# Shaping a minibinder against TraE

The target is TraE, a type IV conjugative transfer system protein from Curtobacterium, or possibly one domain of it.

Target sequence: MTDTTNTTATATATAPVPAYGPLQFNVTPAPLDPTFDALRELTRAQDRAREAEAVTARLMAEVERLRSEQIIDGADPRLERFWERAGRIADYADYCSEYDRMAEELNGPGRTREFEVSYDVTLTVPVTVTVSARDEDAADDVARDEIDEDTIVEAIRDSYTGDHTATYTGAARA

Starting binder, 64 residues: RLRRLRRLARRSGGNPFLERALDVMEDILEKSIEKGPGDPEARIKTFEKIFEVVVEELEALDDA

Folding the sequences together gives this model.
């Protein structure tokens, strides 16, 4: 960025240039007519000033574009390497909660990672077991012994309604 | 130590992301020390490592 004198061509000759138009039918003889030469020089200077203003405006816009390319937000894709490196440091130091919060507050990309999420699942299924016994109390005792893994699995297939309670026990990165 | 990191951030020309990142990370560190598991000194050291990565990556981009 070498042209920083942004006011060099700010003269009022920007848009309304009364002498700008076509030569205004100036068929004036060139010799001995300094007035026409002065007007021609004025027109050329005005054209150069407008051109310089246009170049300056483009350079100033380019400077603003480059400054706006500064990283001001965590979602900037140029930070991808940072988020990867910081994530590894956080993982090593067991700092994952703080990392996730930092990413959220800085509007960083949410990194999709695979997790193994663990639950203790409790469900209730009805089981009916037919047994032979002398009375109801004895039948209950015998039937309880008949409930095994195979019986429970079959009951889940046949009678489970979908109701369950899942108690979170942890998550680990896969 | 945090004063040193803030001086580094200011020396980098006041990058807005660095200043915002430092503010956010200080707040998270303070809460992590109060409620987090582990040795507070270890958590401060981890914070410093992450912040140094921020500075390194932003300086590399500015040199591009």

The site on TraE includes a loop at Q70 to G74 and a mostly helical stretch from R78 to L106. It offers nonpolar surfaces such as F82, I89, Y95, M102 and L106 alongside the charged R81, R85, E98, R101 and E105. The binder meets it with helices 2 and 3.

All structures and outcomes here are computed, not measured, with each effect judged by comparing predicted interfaces. Every trial alters the parent sequence, meaning the best binder so far.

## 1. F47D

F47, on binder helix 3, only grazes target Y95. If F47D goes into the binder, is the modelled complex more or less stable?

Less stable, so the parent sequence stays. The variant cannot be placed reliably on the target. So marginal a contact hardly explains this, but a charged aspartate may disrupt nonpolar packing within the binder.

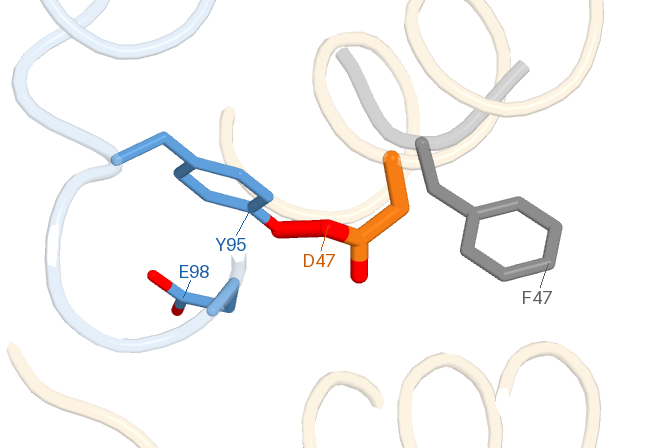
F47D is shown near target Y95 and E98, with the old side chain gray, the new one orange and target residues blue. Only one of the repeated predictions is pictured each time, with dashes for its possible hydrogen bonds; the text goes by what most predictions agree on, which may be fewer bonds.

## 2. K35R

K35, on binder helix 2, makes no lasting contact with the target. Is the predicted effect of K35R on affinity enhancing, neutral or detrimental?

Neutral, and the substitution is not kept. Arginine finds no steady partner either, so exchanging one positive side chain for another probably matters little here.

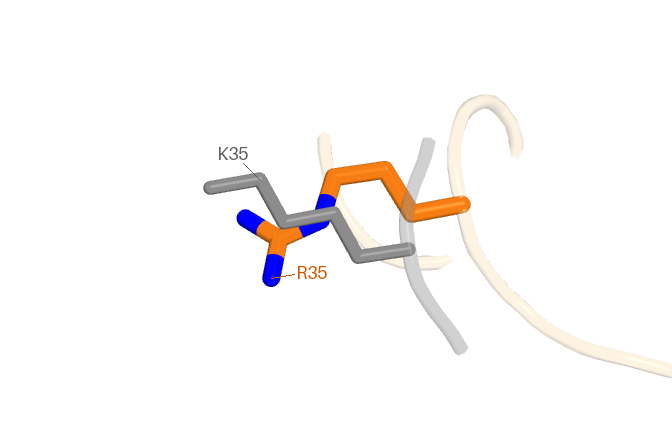
K35R is shown with no target residue near enough to draw.

## 3. R43L

R43, on binder helix 3, rests against target Y95 and forms a salt bridge with target E98. Does R43L deserve priority when choosing binders to make?

Yes, predicted binding rises greatly, and this variant becomes the parent sequence. L43 lies against target Y95 and E98, and its backbone hydrogen-bonds to Y95. Binder V24, A42 and I50 gain contacts with target M102, Y95 and F82 respectively, while binder S32 leaves target E98 and binder I50 leaves target Y95. A compact nonpolar side chain seems to seat the helix better against the tyrosine, outweighing the lost salt bridge.

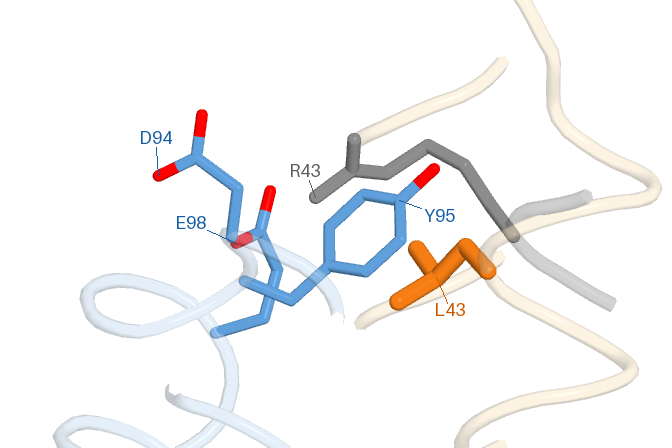
R43L is shown with target D94, Y95 and E98.

## 4. R20L, F47L and E56R

On binder helix 2, R20 hydrogen-bonds to the backbone of target I72 and touches target L106. On helix 3, F47 brushes target E98, and E56 pairs with target R85. Do R20L, F47L and E56R together make the modelled complex more or less stable?

Far less stable, and none is kept. No dependable bound arrangement emerges. Leucine cannot replace the side-chain hydrogen bond of R20, F47L removes an aromatic ring, and E56R puts a positive charge near target R85. Any of these could contribute.

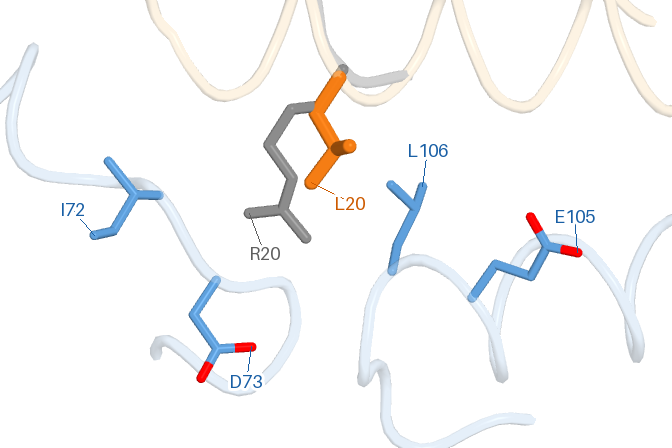
R20L is shown with target I72, D73, E105 and L106.

## 5. K31D and V54L

K31, on binder helix 2, just reaches target R101, while V54, on helix 3, sits against target F82. Are K31D and V54L together expected to enhance affinity, leave it alone or harm it?

They enhance predicted affinity, and both enter the parent sequence. D31 forms a salt bridge with target R101, and L54 keeps the contact with target F82, though binder P16 loses target I72. Replacing a like charge with an opposite one plausibly helps, as may a larger side chain against the ring, but the trial does not separate them.

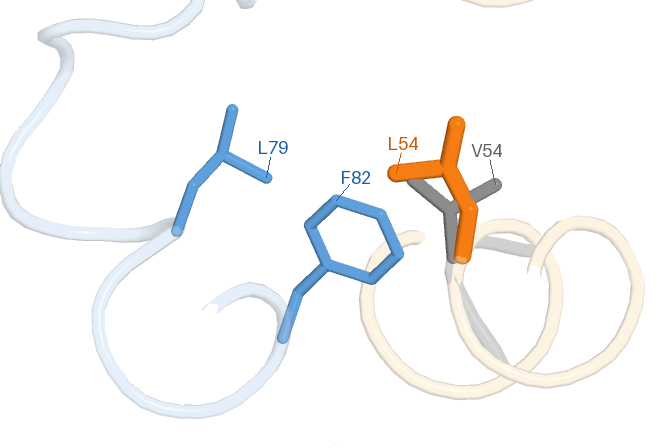
V54L is shown with target L79 and F82.

## 6. K35R

Binder K35 still lacks a steady target partner, but now lies a helical turn from D31. Should K35R be a priority in this background?

There is no particular reason to favor it, since predicted binding is about unchanged. Lysine stays. R35 also fails to engage the target, which likely explains the result.

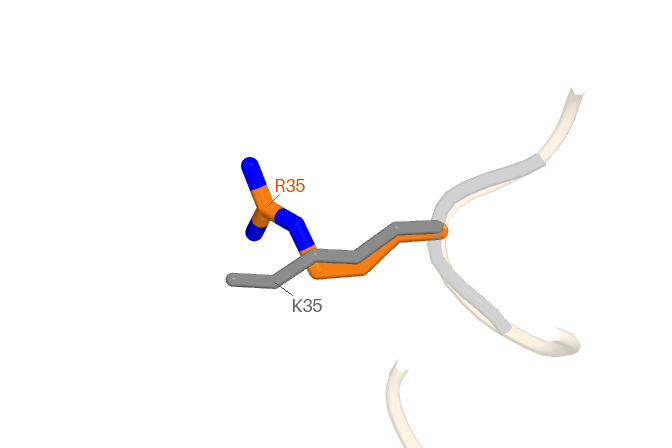
K35R is shown without target residues, as none lies close enough.

## 7. D27R and K49G

D27, on binder helix 2, sits near the like charge of target E105, and K49, on helix 3, leans on target I89. With D27R and K49G, is the modelled complex more or less stable?

About equally stable, so neither is carried forward. R27 gains a salt bridge with target E105, while G49 scarcely reaches target I89. Better charge pairing may be offset by lost packing and glycine's poor fit in a helix, or both effects may simply be small.

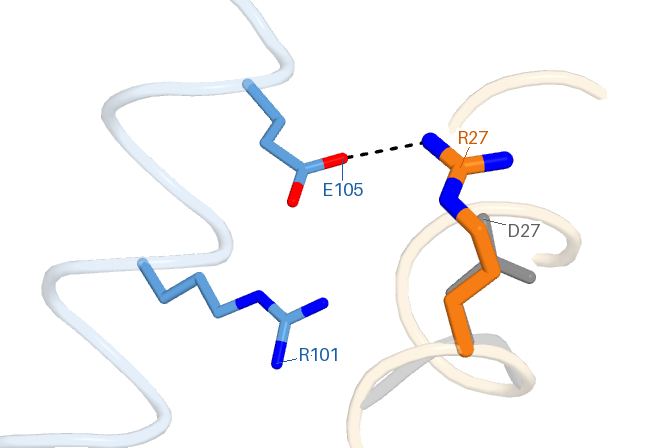
D27R is shown with target R101 and E105.

## 8. I28V

I28, on binder helix 2, nestles against target E98, R101 and M102. Is I28V predicted to be enhancing, neutral or detrimental for affinity?

Neutral, and the parent sequence is unchanged. Valine touches the same residues, and binder F47 gains packing against target E98. The extra carbon of isoleucine appears dispensable.

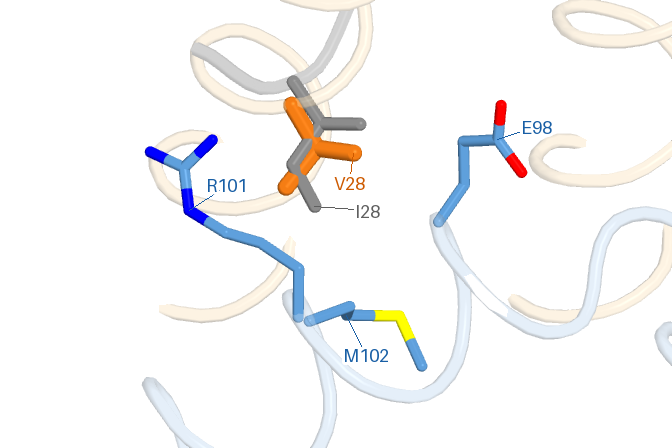
I28V is shown with target E98, R101 and M102.

## 9. E59Q

E59, on binder helix 3, has no persistent target contact. Is E59Q worth prioritizing?

Not especially, as computed binding stays about the same, and E59 remains. Glutamine makes no steady contact either, suggesting that this charge contributes little to the interface.

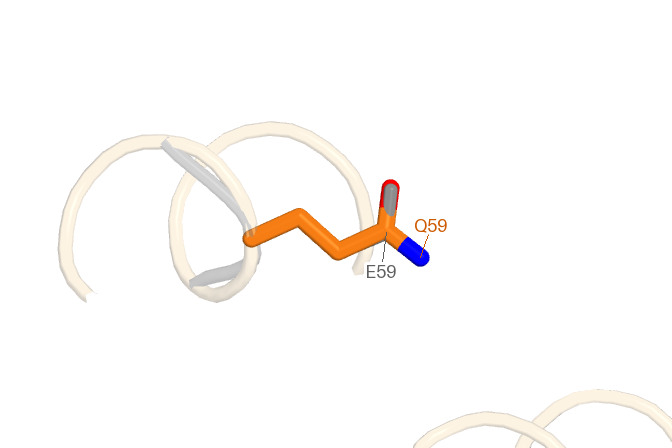
E59Q is shown with no target residue within drawing range.

## 10. F17K, E56G and E57I

F17, on binder helix 2, lies among target I71, I72, D73, G74, L79 and L106. On helix 3, E56 pairs with target R85, while E57 forms salt bridges with target R81 and R85 and presses against R81 and F82. Do F17K, E56G and E57I leave the modelled complex more or less stable?

Far less stable, and all are discarded. The binder has no convincing placement. Likely causes include a charge entering a largely nonpolar pocket and the removal of the acids facing the target's arginines, although their shares are unknown.

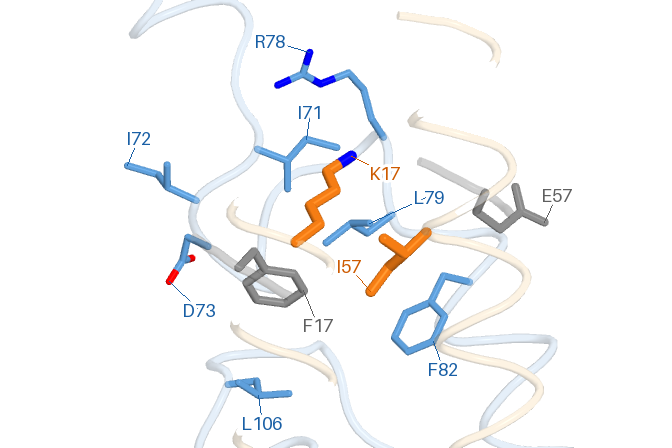
F17K and E57I are overlaid on the parent's pose, with target I71, I72, D73, R78, L79, F82 and L106.

## 11. M25A, I28V and L61I

On binder helix 2, M25 touches target M102, and I28 touches target E98, R101 and M102. L61, on helix 3, meets target R78. Is the computed effect of M25A, I28V and L61I on affinity enhancing, neutral or detrimental?

Enhancing, and all three join the parent sequence. A25 only skims target M102, V28 keeps its predecessor's partners, and I61 reaches target I71 as well as R78. Binder S32 and F47 settle against target E98, with S32 regaining its hydrogen bond, and binder D27 is no longer close to target E105. Binder I50 and L58 lose target M102 and I71 respectively.

Smaller side chains may let helix 2 settle more favorably. Because I28V alone is neutral in trial 8, the gain probably requires M25A, L61I or a combination of the substitutions.

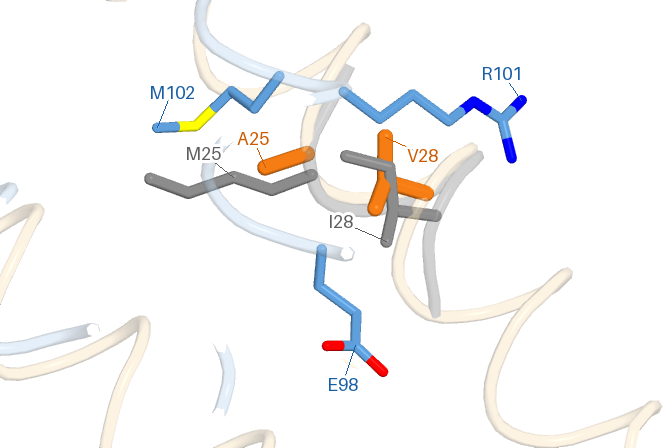
I28V and M25A are shown with target E98, R101 and M102.

## 12. K35R

On the altered helix 2, binder K35 has no regular target contact. Should K35R now be chosen ahead of the parent sequence?

Nothing argues for it, because expected binding hardly moves, and it is left out. Arginine again gains no steady contact, so the two residues look interchangeable here.

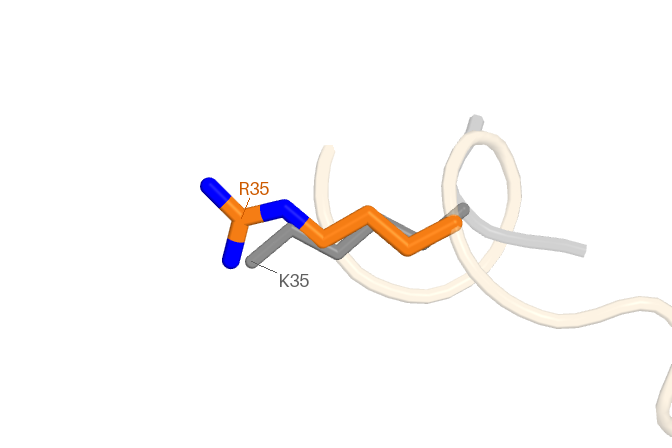
K35R is shown with no target residue close enough to include.

## 13. F51L, E56Y and E57G

On binder helix 3, F51 touches target M102, and E56 pairs with target R85. Binder E57 bridges to target R81 and R85 and lies against R81 and F82. Would F51L, E56Y and E57G make the predicted complex more or less stable?

Less stable, so the parent sequence stands. None of the new residues holds a target contact. Binder L58 regains target I71, while binder S32 loses its packing against target E98. The missing salt bridges, reduced nonpolar contact and a glycine in the helix are all plausible costs.

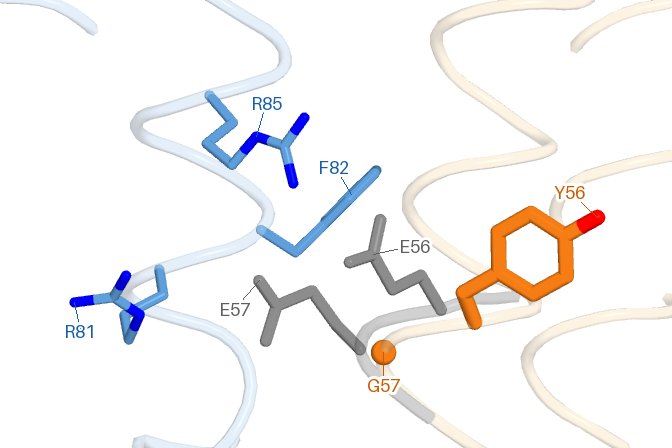
E57G and E56Y are shown with target R81, F82 and R85.

## 14. F17D and I50M

Binder F17 occupies the pocket formed by target I71 to G74, L79 and L106. I50, on binder helix 3, contacts target F82, A86 and I89. Are F17D and I50M predicted to be enhancing, neutral or detrimental for affinity?

Strongly detrimental, and neither is kept. No reliable complex is predicted. Aspartate probably leaves the pocket underfilled and brings a like charge near target D73, though the flexible methionine may also contribute.

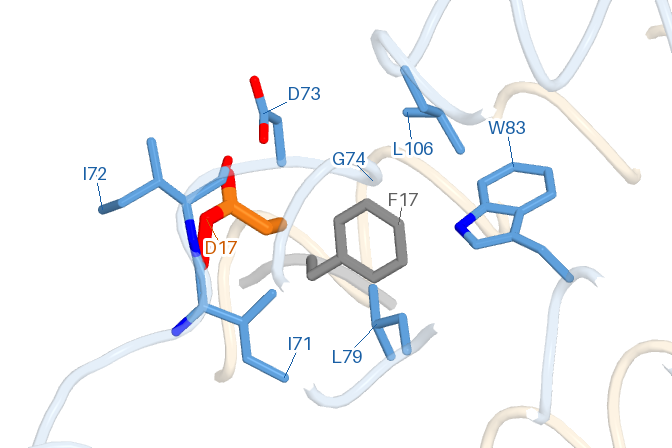
F17D is shown with target I71, I72, D73, G74, L79, W83 and L106.

## 15. F17D, I44Y and I50M

Binder F17 and I50 have the contacts just described, while I44, on helix 3, has no steady target partner. Does combining F17D, I44Y and I50M merit priority?

No, predicted binding falls steeply, and the variant is dropped. Its position on the target is again uncertain. Adding tyrosine at a position with no steady target contact apparently cannot make up for the other two substitutions.

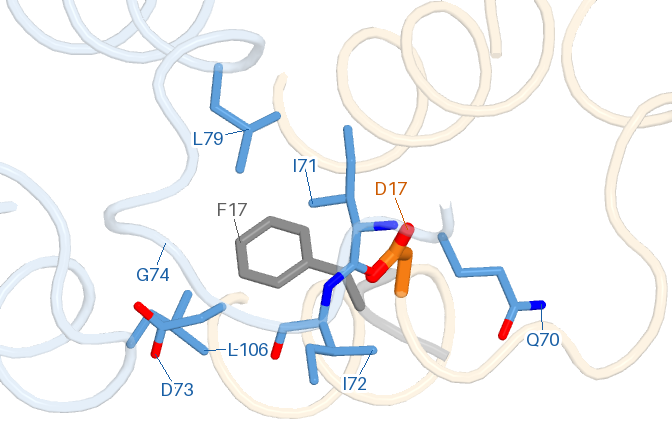
F17D is overlaid on the parent's pose, with target Q70 to G74, L79 and L106.

## 16. R20H and L54V

R20, on binder helix 2, hydrogen-bonds to the backbones of target I72 and E105, forms a salt bridge with target D73 and touches target L106. L54, on helix 3, meets target F82. With R20H and L54V, is the modelled complex more or less stable?

Less stable, and both are set aside. H20 retains only the contact with target L106, while V54 still meets target F82. The shorter, mostly uncharged histidine probably cannot replace arginine's polar links, but returning to valine may cost something too.

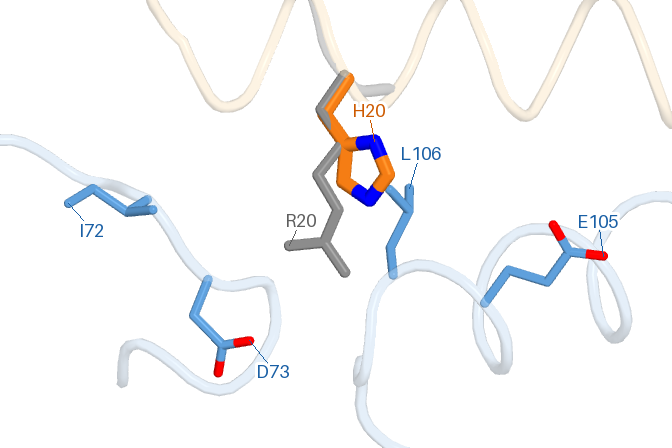
R20H is shown with target I72, D73, E105 and L106.

## What the target wants

The best design comes from trial 11 and carries M25A, I28V, K31D, R43L, V54L and L61I. Its interface is modelled with confidence, and its predicted binding is far better than that of the starting binder.

Final sequence: RLRRLRRLARRSGGNPFLERALDVAEDVLEDSIEKGPGDPEALIKTFEKIFEVLVEELEAIDDA

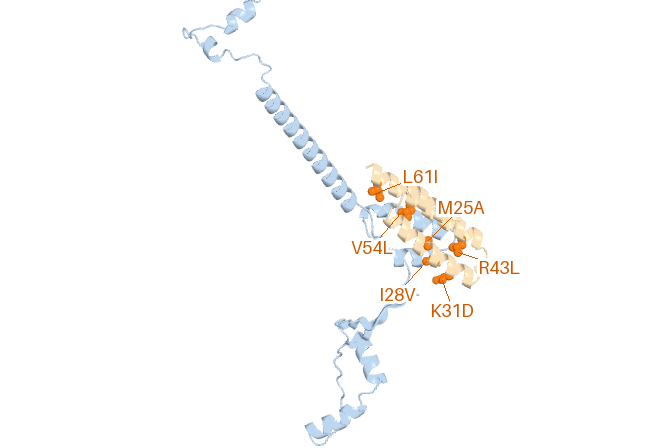
The whole final complex is shown with the target pale blue, the binder pale orange and side chains that differ from the start as orange spheres.

On binder helix 2, the predictions favor a large nonpolar residue such as F17 between the target loop and target L106, with R20 nearby offering long-reaching hydrogen bonds and a positive charge. The best design also has compact side chains at 25 and 28 by target M102, and an acid at 31 facing target R101.

On helix 3, the clearest preference is for leucine over arginine at 43, against target Y95. The favored design keeps phenylalanines at 47 and 51 against target M102, and aliphatic residues at 50 and 54 against target F82 and at 61 against target I71. Acids at 56 and 57 meet the target's R81 and R85 patch. Most of these preferences rest on grouped substitutions, so they are less certain than the one at 43.

Conservative swaps at binder positions 35 and 59 offer little. The predictions argue against aspartate at 47, and against combinations that put a charge at 17, shorten R20 or remove the acids at 56 and 57.